Side-chain substitutions in a nanobody against a bacterial microcompartment protein

The binder covers a largely helical, alanine-rich surface on a bacterial microcompartment domain-containing protein from Bacillota. Neighbouring loops and strands complete the site, which includes several charged residues. The structures and binding outcomes described here are computer predictions, not measurements.

Target sequence: MLTTRLIRAPRPGTTAMLLRRMVPAARQAVEGRRFDAVGLVQTDLPSLFYFADVGQKAGDVVAVEISGNCPQHISTVAFFGDTAAVGAALAAVEAAGARSEKK

Starting nanobody (VHH): QVQLVESGGGLVQPGGSLRLSCAASGFTVSSYIMTWVRQAPGKGPEWIAVILPSGETYRTDSTKGRFTISRDNAKNTLYLQMTSLKPEDTALYYCAKIDVKRDRGAKMYRGPGTQVTVSS

Predicted starting complex, target first:
């Protein structure tokens, strides 16, 4: 199951929650970058790595893994960037997900 | 073979308007994710607007709604309508096709761009 969400102009509290769930190197990458949107992708772990790469090739975004409180096979990647770039990244992920369900 | 050729740039006064065109060949514009990106000297690329095959669009907040992406499927052409132009909009503007392929993920094809200069 592939879940995507677009957050435009995230409020500071939302950004803080995401930053707390990243490793320090990822946090630095996000903080060193201008962005006005966040795209979220959640799926199983092998698919998540593939979709992270798809999104980064489709839009100029920073992709970071978001840690959960409990590791229950649910994995999330966040894309940070311009709204158009994040929109493109999420759209590409959704298209790749639809193509992956075909044999 | 995929080709994208931008046009419609030039010198314009602040407050003016321009319509950029991106003539596409080798593929159908409406079947792919299409975007406009700008690059100012000394700055990183800025993604201005995207249009999806569905017709849904997204645009960057930094232009405050002054720029609108559209397409004309009969002419296989992508457009960027720019209004209320400001000096900070000065940049090279290029269009891009984003192709999502099962075996390679995604690939971006871009044109050479058209220069927009906003100056008194």
């Amino acid at each position: 199951m592939l879940t995507t969400r677009l957050i435009r102009a995230p409020r500071p509290g939302t950004t803080a929650m995401l930053l707390r769930r990243m490793v320090p190197a990822a946090r630095q990458a996000v903080e060193g970058r201008r962005f006005d949107a966040v795209g979220l992708v959640q799926t199983d772990l092998p698919s998540l790595f593939y979709f992270a790469d798809v999104g980064q090739k489709a839009g100029d975004v920073v992709a970071v893994e978001i840690s959960g409180n409990c590791p229950q096979h649910i994995s999330t990647v966040a894309f940070f960037g311009d709204t158009a770039a994040v929109g493109a990244a999420l759209a590409a992920v959704e298209a790749a997900g639809a193509r992956s369900e075909k044999k | 073979q995929v080709q994208l050729v931008e046009s419609g740039g030039g010198l314009v006064q602040p407050g003016g308007s321009l319509r950029l065109s991106c003539a596409a060949s080798g593929f159908t514009v409406s079947s792919y994710i299409m975007t406009w990106v700008r690059q100012a000297p000394g700055k990183g690329p800025e993604w201005i607007a995207v249009i999806l095959p569905s017709g849904e669009t997204y645009r960057t907040d930094s232009t405050k709604g002054r720029f609108t992406i559209s397409r004309d499927n009969a002419k296989n052409t992508l457009y960027l309508q720019m209004t209320s132009l400001k000096p900070e909009d000065t940049a090279l503007y290029y269009c891009a096709k984003i192709d999502v392929k099962r075996d390679r993920g995604a690939k971006m094809y871009r044109g050479p761009g058209t220069q927009v200069t906003v100056s008194s």

Numbering runs sequentially along each chain and follows no antibody scheme. At the start, the binder's Ile33 in CDR1, Trp47 in the framework, Val50 and Leu52 in CDR2, and Ile98 and Val100 in CDR3 all rest against target alanines. Each step makes substitutions in the current lead, the best binder so far, and is compared with it.

1. Should we expect aspartate in place of Glu56, with serine in place of Ala106, to leave binding intact or change it? Prediction: Change it, much for the worse. Glu56 in CDR2 has no lasting contact with the target, while Ala106 in CDR3 lies against target Val54. The variant cannot be placed reliably on the target, and this step alone cannot divide the blame.

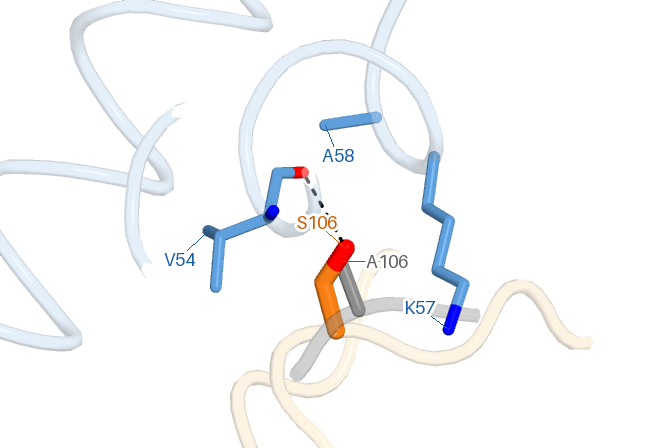
Serine in place of Ala106 near target Val54, Lys57 and Ala58, with the old side chain gray, the new one orange and target residues blue. Here and below, any dashes link polar atoms that lie close in one sampled model; the text follows the consensus of the predictions, so the two can differ.

2. Is asparagine in place of Ile98, with glutamine in place of Arg102, a neutral change for binding? Prediction: No, it is highly detrimental. In the current lead, Ile98 presses on target Ala58, and the backbone of Arg102 hydrogen-bonds to target Tyr50. No dependable complex emerges for the variant. A polar amide may suit the alanine's methyl group poorly, though either substitution could contribute.

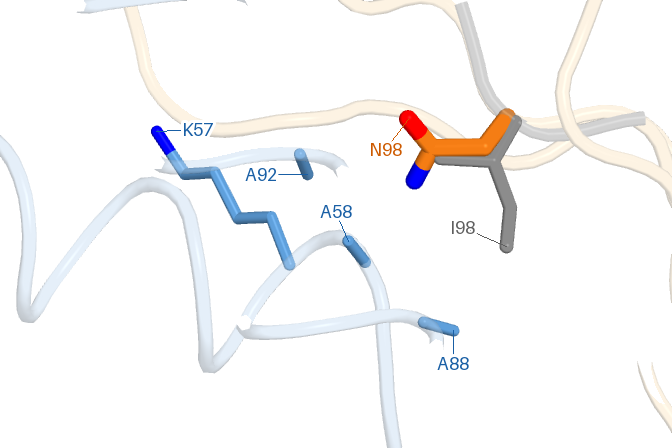
Asparagine in place of Ile98, overlaid on the earlier pose, with target Lys57, Ala58, Ala88 and Ala92.

3. Should we expect serine in place of Ala106, on its own, to boost binding? Prediction: No, expect a decline. Serine trades alanine's nonpolar contact with target Val54 for a hydrogen bond to that residue's backbone. The bond probably fails to repay the cost of stripping water from the hydroxyl. The loss is smaller than in step 1, suggesting that the binder's Asp56 adds to the damage there.

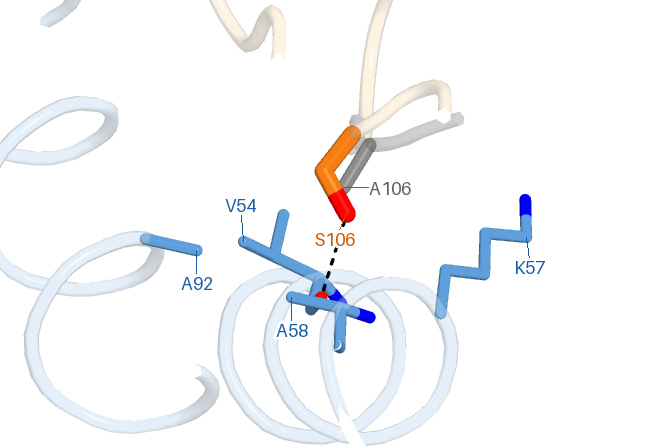
Serine in place of Ala106, with target Val54, Lys57, Ala58 and Ala92.

4. Does phenylalanine in place of Tyr58 preserve binding or alter it? Prediction: Binding is preserved. This CDR2 ring still meets target Leu6 and Gly87 but no longer lies against target Arg8. The hydroxyl appears dispensable, and with nothing gained, the current lead keeps tyrosine.

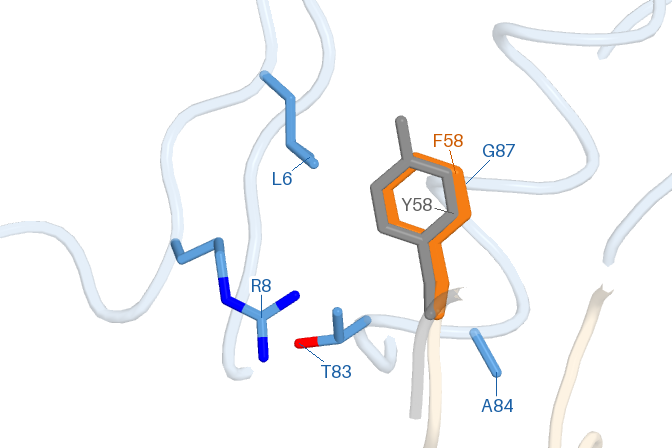
Phenylalanine in place of Tyr58, with target Leu6, Arg8 and Gly87.

5. Is lysine in place of Ile98, with leucine in place of Lys101, neutral as far as binding goes? Prediction: No, it is very harmful. Lys101 only grazes target Tyr50, whereas Ile98 sits against target Ala58. The variant has no trustworthy pose. Burying a charge at position 98 is a plausible cause, but the two effects are not separated.

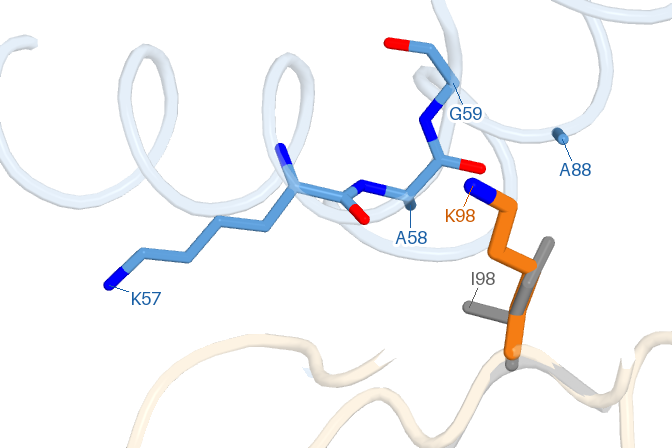
Lysine in place of Ile98, overlaid on the earlier pose, with target Lys57, Ala58, Gly59 and Ala88.

6. Should aspartate in place of Lys101, with asparagine in place of Arg102, strengthen binding? Prediction: Yes, a boost is likely. Asp101 keeps a light touch on target Tyr50 and also brushes target Arg99. Position 102 gives up its backbone hydrogen bond to that tyrosine and just reaches the same arginine.

Elsewhere, the binder's Arg104 gains a backbone hydrogen bond to target Lys57, and target Ala88 now meets binder Ile33 instead of Val50. A close approach of like charges between binder Glu46 and target Asp82 also disappears. Making CDR3 less positive near target Arg99 may ease repulsion, although this step isolates neither substitution. Both are carried forward in the current lead.

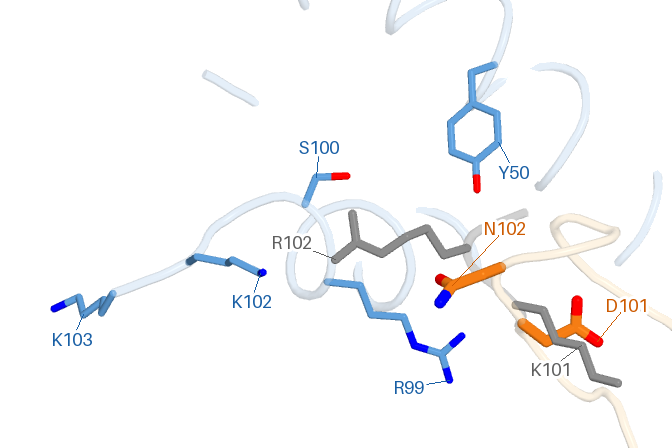
Aspartate in place of Lys101 and asparagine in place of Arg102, with target residues including Tyr50 and Arg99.

7. Should we expect glutamine in place of Asn102 to leave binding intact or change it? Prediction: Leave it intact. The longer amide skims target Tyr50 as well as Arg99 but engages neither firmly, which may be why its length matters little. Asn102 stays.

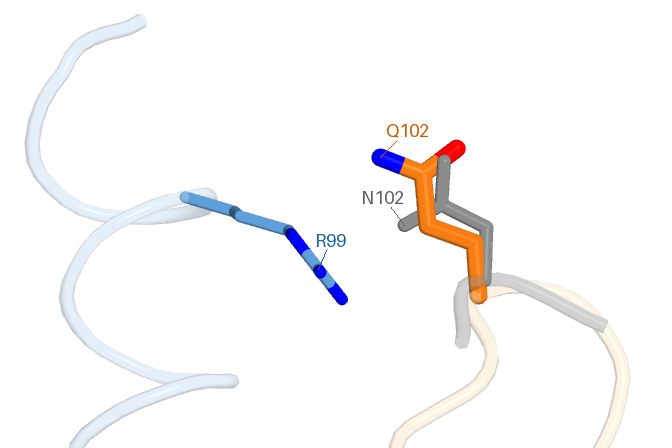
Glutamine in place of Asn102, with target Arg99.

8. Is arginine in place of Met108 a neutral substitution? Prediction: No, it benefits binding. Methionine at this CDR3 position makes no consistent contact. Arginine lies along target Lys57 and Ala58, hydrogen-bonds to the backbone of that lysine and forms a salt bridge with target Asp60. Its long stem and positive tip seem well matched to a nonpolar patch beside an acid. A further salt bridge appears between binder Asp61 and target Arg8, and Arg108 joins the current lead.

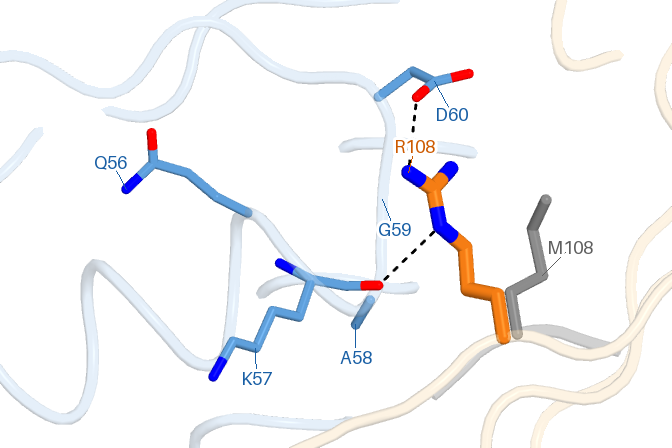
Arginine in place of Met108, with target Lys57, Ala58 and Asp60.

9. Should we expect leucine in place of Ile98 to boost binding? Prediction: No, expect a steep decline. Leucine keeps the contact with target Ala58 and even adds Ala92. However, binder Ile33 loses target Ala88, and binder Trp47 loses its packing and backbone hydrogen bond with target Asp82. Binder Glu46 again approaches that acid, while binder Asp61 presses on target Asp36. Moving one branch of a side chain apparently shifts how the whole nanobody sits.

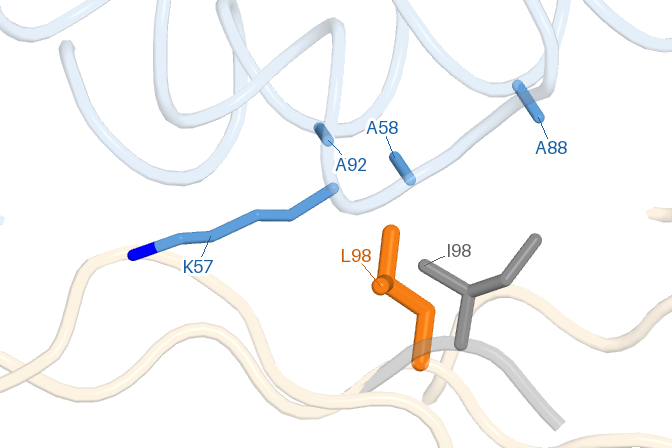
Leucine in place of Ile98, with target Lys57, Ala58, Ala88 and Ala92.

10. Does aspartate in place of both Tyr58 and Gly105 leave binding as it is, or change it? Prediction: Binding becomes far weaker. In the current lead, Tyr58 covers target Leu6 and Gly87, and Gly105 lightly touches target Tyr50 and Val54. The variant finds no convincing pose. Either carboxylate could be unwelcome beside these largely nonpolar groups, and replacing glycine may also strain CDR3.

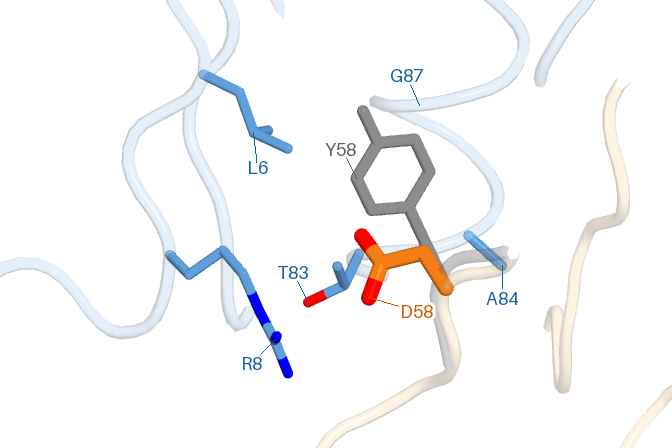
Aspartate in place of Tyr58, overlaid on the earlier pose, with target Leu6, Arg8 and Gly87.

11. Is tyrosine in place of Ile98 neutral for binding? Prediction: No, it is severely detrimental. Isoleucine fits against target Ala58, but with tyrosine the binder cannot be positioned with confidence. The ring is probably too bulky. Together with the leucine result, this suggests that shape matters here as well as nonpolar character.

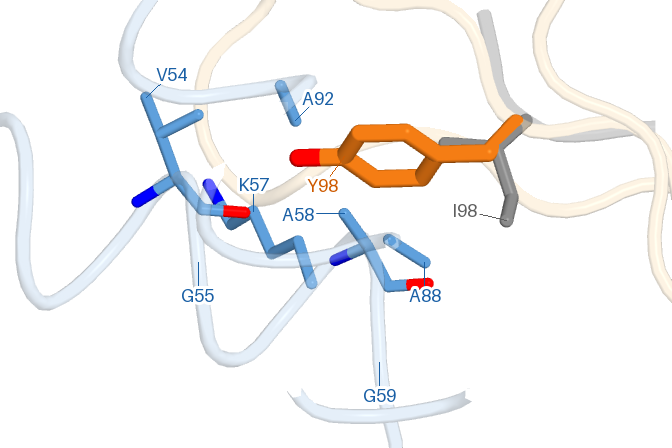
Tyrosine in place of Ile98, overlaid on the earlier pose, with target Val54, Ala58, Ala88 and Ala92.

12. Should threonine in place of Tyr58, with glutamine in place of Asn102, improve binding? Prediction: No, expect about the same. Threonine rests on target Thr83 instead of Leu6 and Gly87, while Gln102 again skims target Tyr50 and Arg99. Binder Thr60 exchanges its hydrogen bond with target Asp36 for bonds to the backbone of target Thr83 and Ala84, and binder Trp47 reaches target Ala88. These adjustments may compensate for the missing ring. Neither substitution is kept.

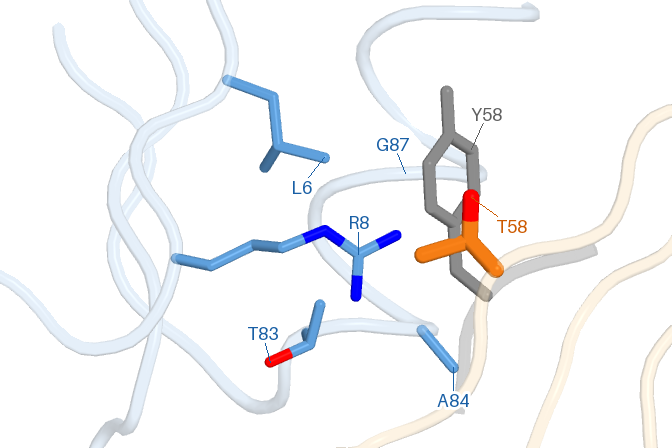
Threonine in place of Tyr58, with target Leu6, Thr83, Ala84 and Gly87.

13. Should we expect arginine in place of Asn102 to maintain binding or shift it? Prediction: Maintain it. Like asparagine, arginine only brushes target Arg99, and it adds a faint touch on target Tyr50. The salt bridge from binder Asp61 to target Arg8 is lost at no evident cost. Since restoring the original residue changes so little, Asp101 is the likelier source of the gain in step 6. The current lead retains Asn102.

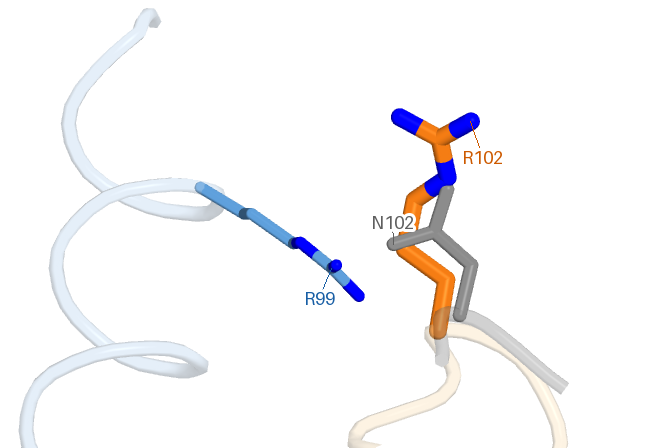
Arginine in place of Asn102, with target Arg99.

14. Is tyrosine in place of Asn102, with glutamate in place of Ala106, a neutral change? Prediction: No, binding suffers greatly. Where asparagine hardly reaches the target, tyrosine lies against target Tyr50, Val54 and Ala96. Ala106 in the current lead meets target Lys57 and Ala58, but glutamate keeps only the lysine. Binder Val100 loses target Ala95 and Ala96, binder Ile33 loses target Ala88, and binder Glu46 nears target Asp82. One or both larger side chains may lever the binder away from the alanines.

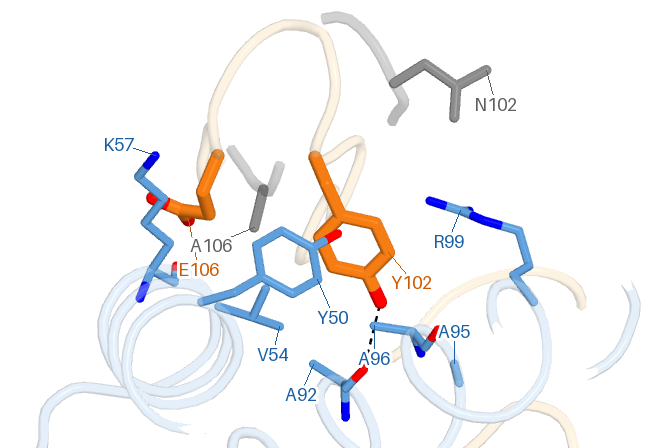
Tyrosine in place of Asn102 and glutamate in place of Ala106, with the old binder overlaid on the new pose beside target Tyr50, Val54, Lys57 and Ala96.

15. Should we expect lysine in place of Arg59 to boost binding? Prediction: No, expect no real change. This CDR2 arginine makes glancing contact with target Arg8 and Thr83, and lysine retains only the latter. The charge is conserved and little contact seems to be at stake. Arg59 stays.

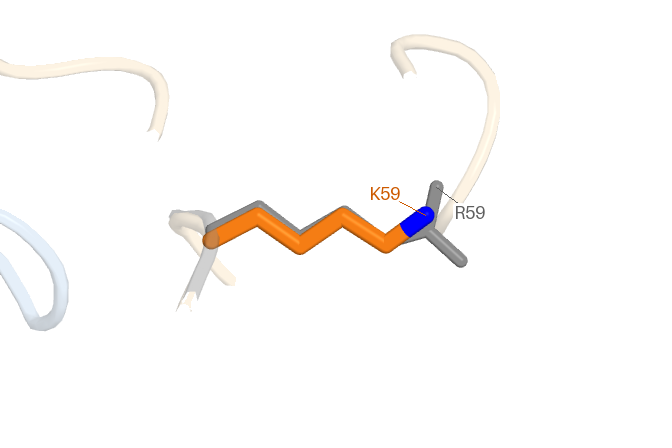
Lysine in place of Arg59, with no target residue near enough to be drawn.

16. Does leucine in place of Ile33, with phenylalanine in place of Leu52, leave binding intact or change it? Prediction: It changes sharply for the worse. Ile33 spans target Ala88, Ala91 and Ala92, and Leu52 also leans on target Ala91. No reliable arrangement is found for the variant. Alanines have no flexible side chains to move aside, so either new shape may be hard to accommodate.

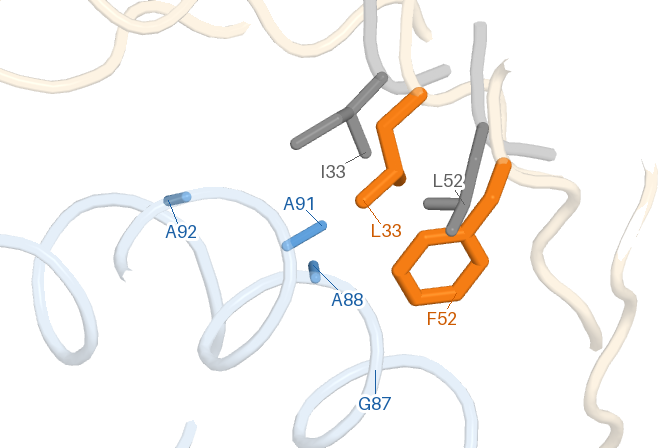
Leucine in place of Ile33 and phenylalanine in place of Leu52, with target Gly87, Ala88, Ala91 and Ala92.

17. Is methionine in place of Val50 neutral as far as binding goes? Prediction: No, it is strongly detrimental. Valine nestles against target Ala84 and Ala88, whereas the variant's position on the target is uncertain. Methionine is also nonpolar, so its extra length is the likely problem.

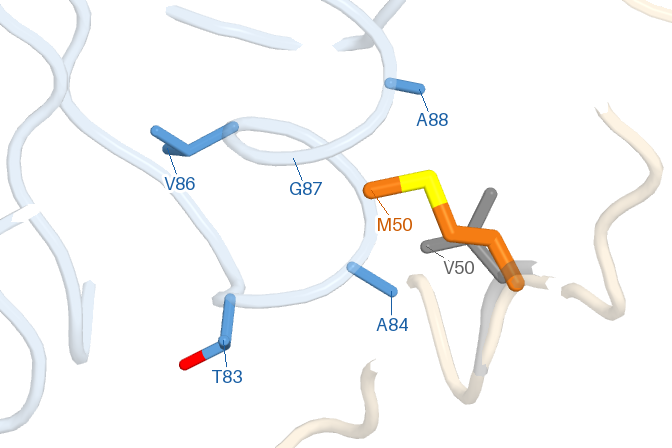
Methionine in place of Val50, overlaid on the earlier pose, with target Ala84, Gly87 and Ala88.

18. Should lysine in place of Arg59, with glutamate in place of Arg108, strengthen binding? Prediction: No, expect a large decline. Arg59 scarcely meets the target, while Arg108 engages target Lys57, Ala58 and Asp60. The variant yields no credible complex. Because Lys59 alone is neutral, glutamate is the probable cause, presumably turning the salt bridge with target Asp60 into repulsion.

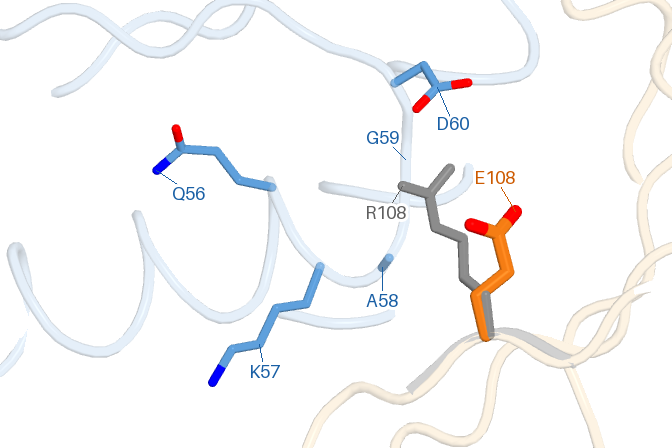
Glutamate in place of Arg108, overlaid on the earlier pose, with target Lys57, Ala58 and Asp60.

The best design of the series is the lead from step 8, which is predicted to bind far better than the start and has a confidently modelled interface. It carries aspartate in place of Lys101, asparagine in place of Arg102 and arginine in place of Met108.

Final nanobody: QVQLVESGGGLVQPGGSLRLSCAASGFTVSSYIMTWVRQAPGKGPEWIAVILPSGETYRTDSTKGRFTISRDNAKNTLYLQMTSLKPEDTALYYCAKIDVDNDRGAKRYRGPGTQVTVSS

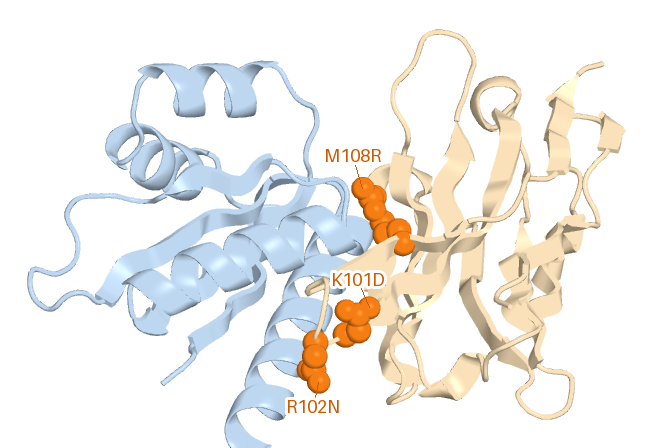
The whole final complex, with the target pale blue, the binder pale orange and the side chains that differ from the start as orange spheres.

The predictions favor compact, branched, nonpolar side chains over this target's alanines: isoleucine at binder position 98, valine at 50 and, judged only as a pair, Ile33 and Leu52. Binder Trp47 and Val100 also carry the modelled interface, though neither is varied. In CDR3, the predictions prefer alanine at 106, arginine at 108 to meet target Asp60, and probably aspartate at 101 near target Arg99.

There is more freedom at binder position 58 (tyrosine, phenylalanine or threonine), 59 (arginine or lysine) and 102 (asparagine, glutamine or arginine). The changes to avoid are extra bulk or altered branching against the alanines, polar groups at 98 or 106, and a negative charge at 108. A new contact is unlikely to improve predicted binding if it disturbs the close fit around it.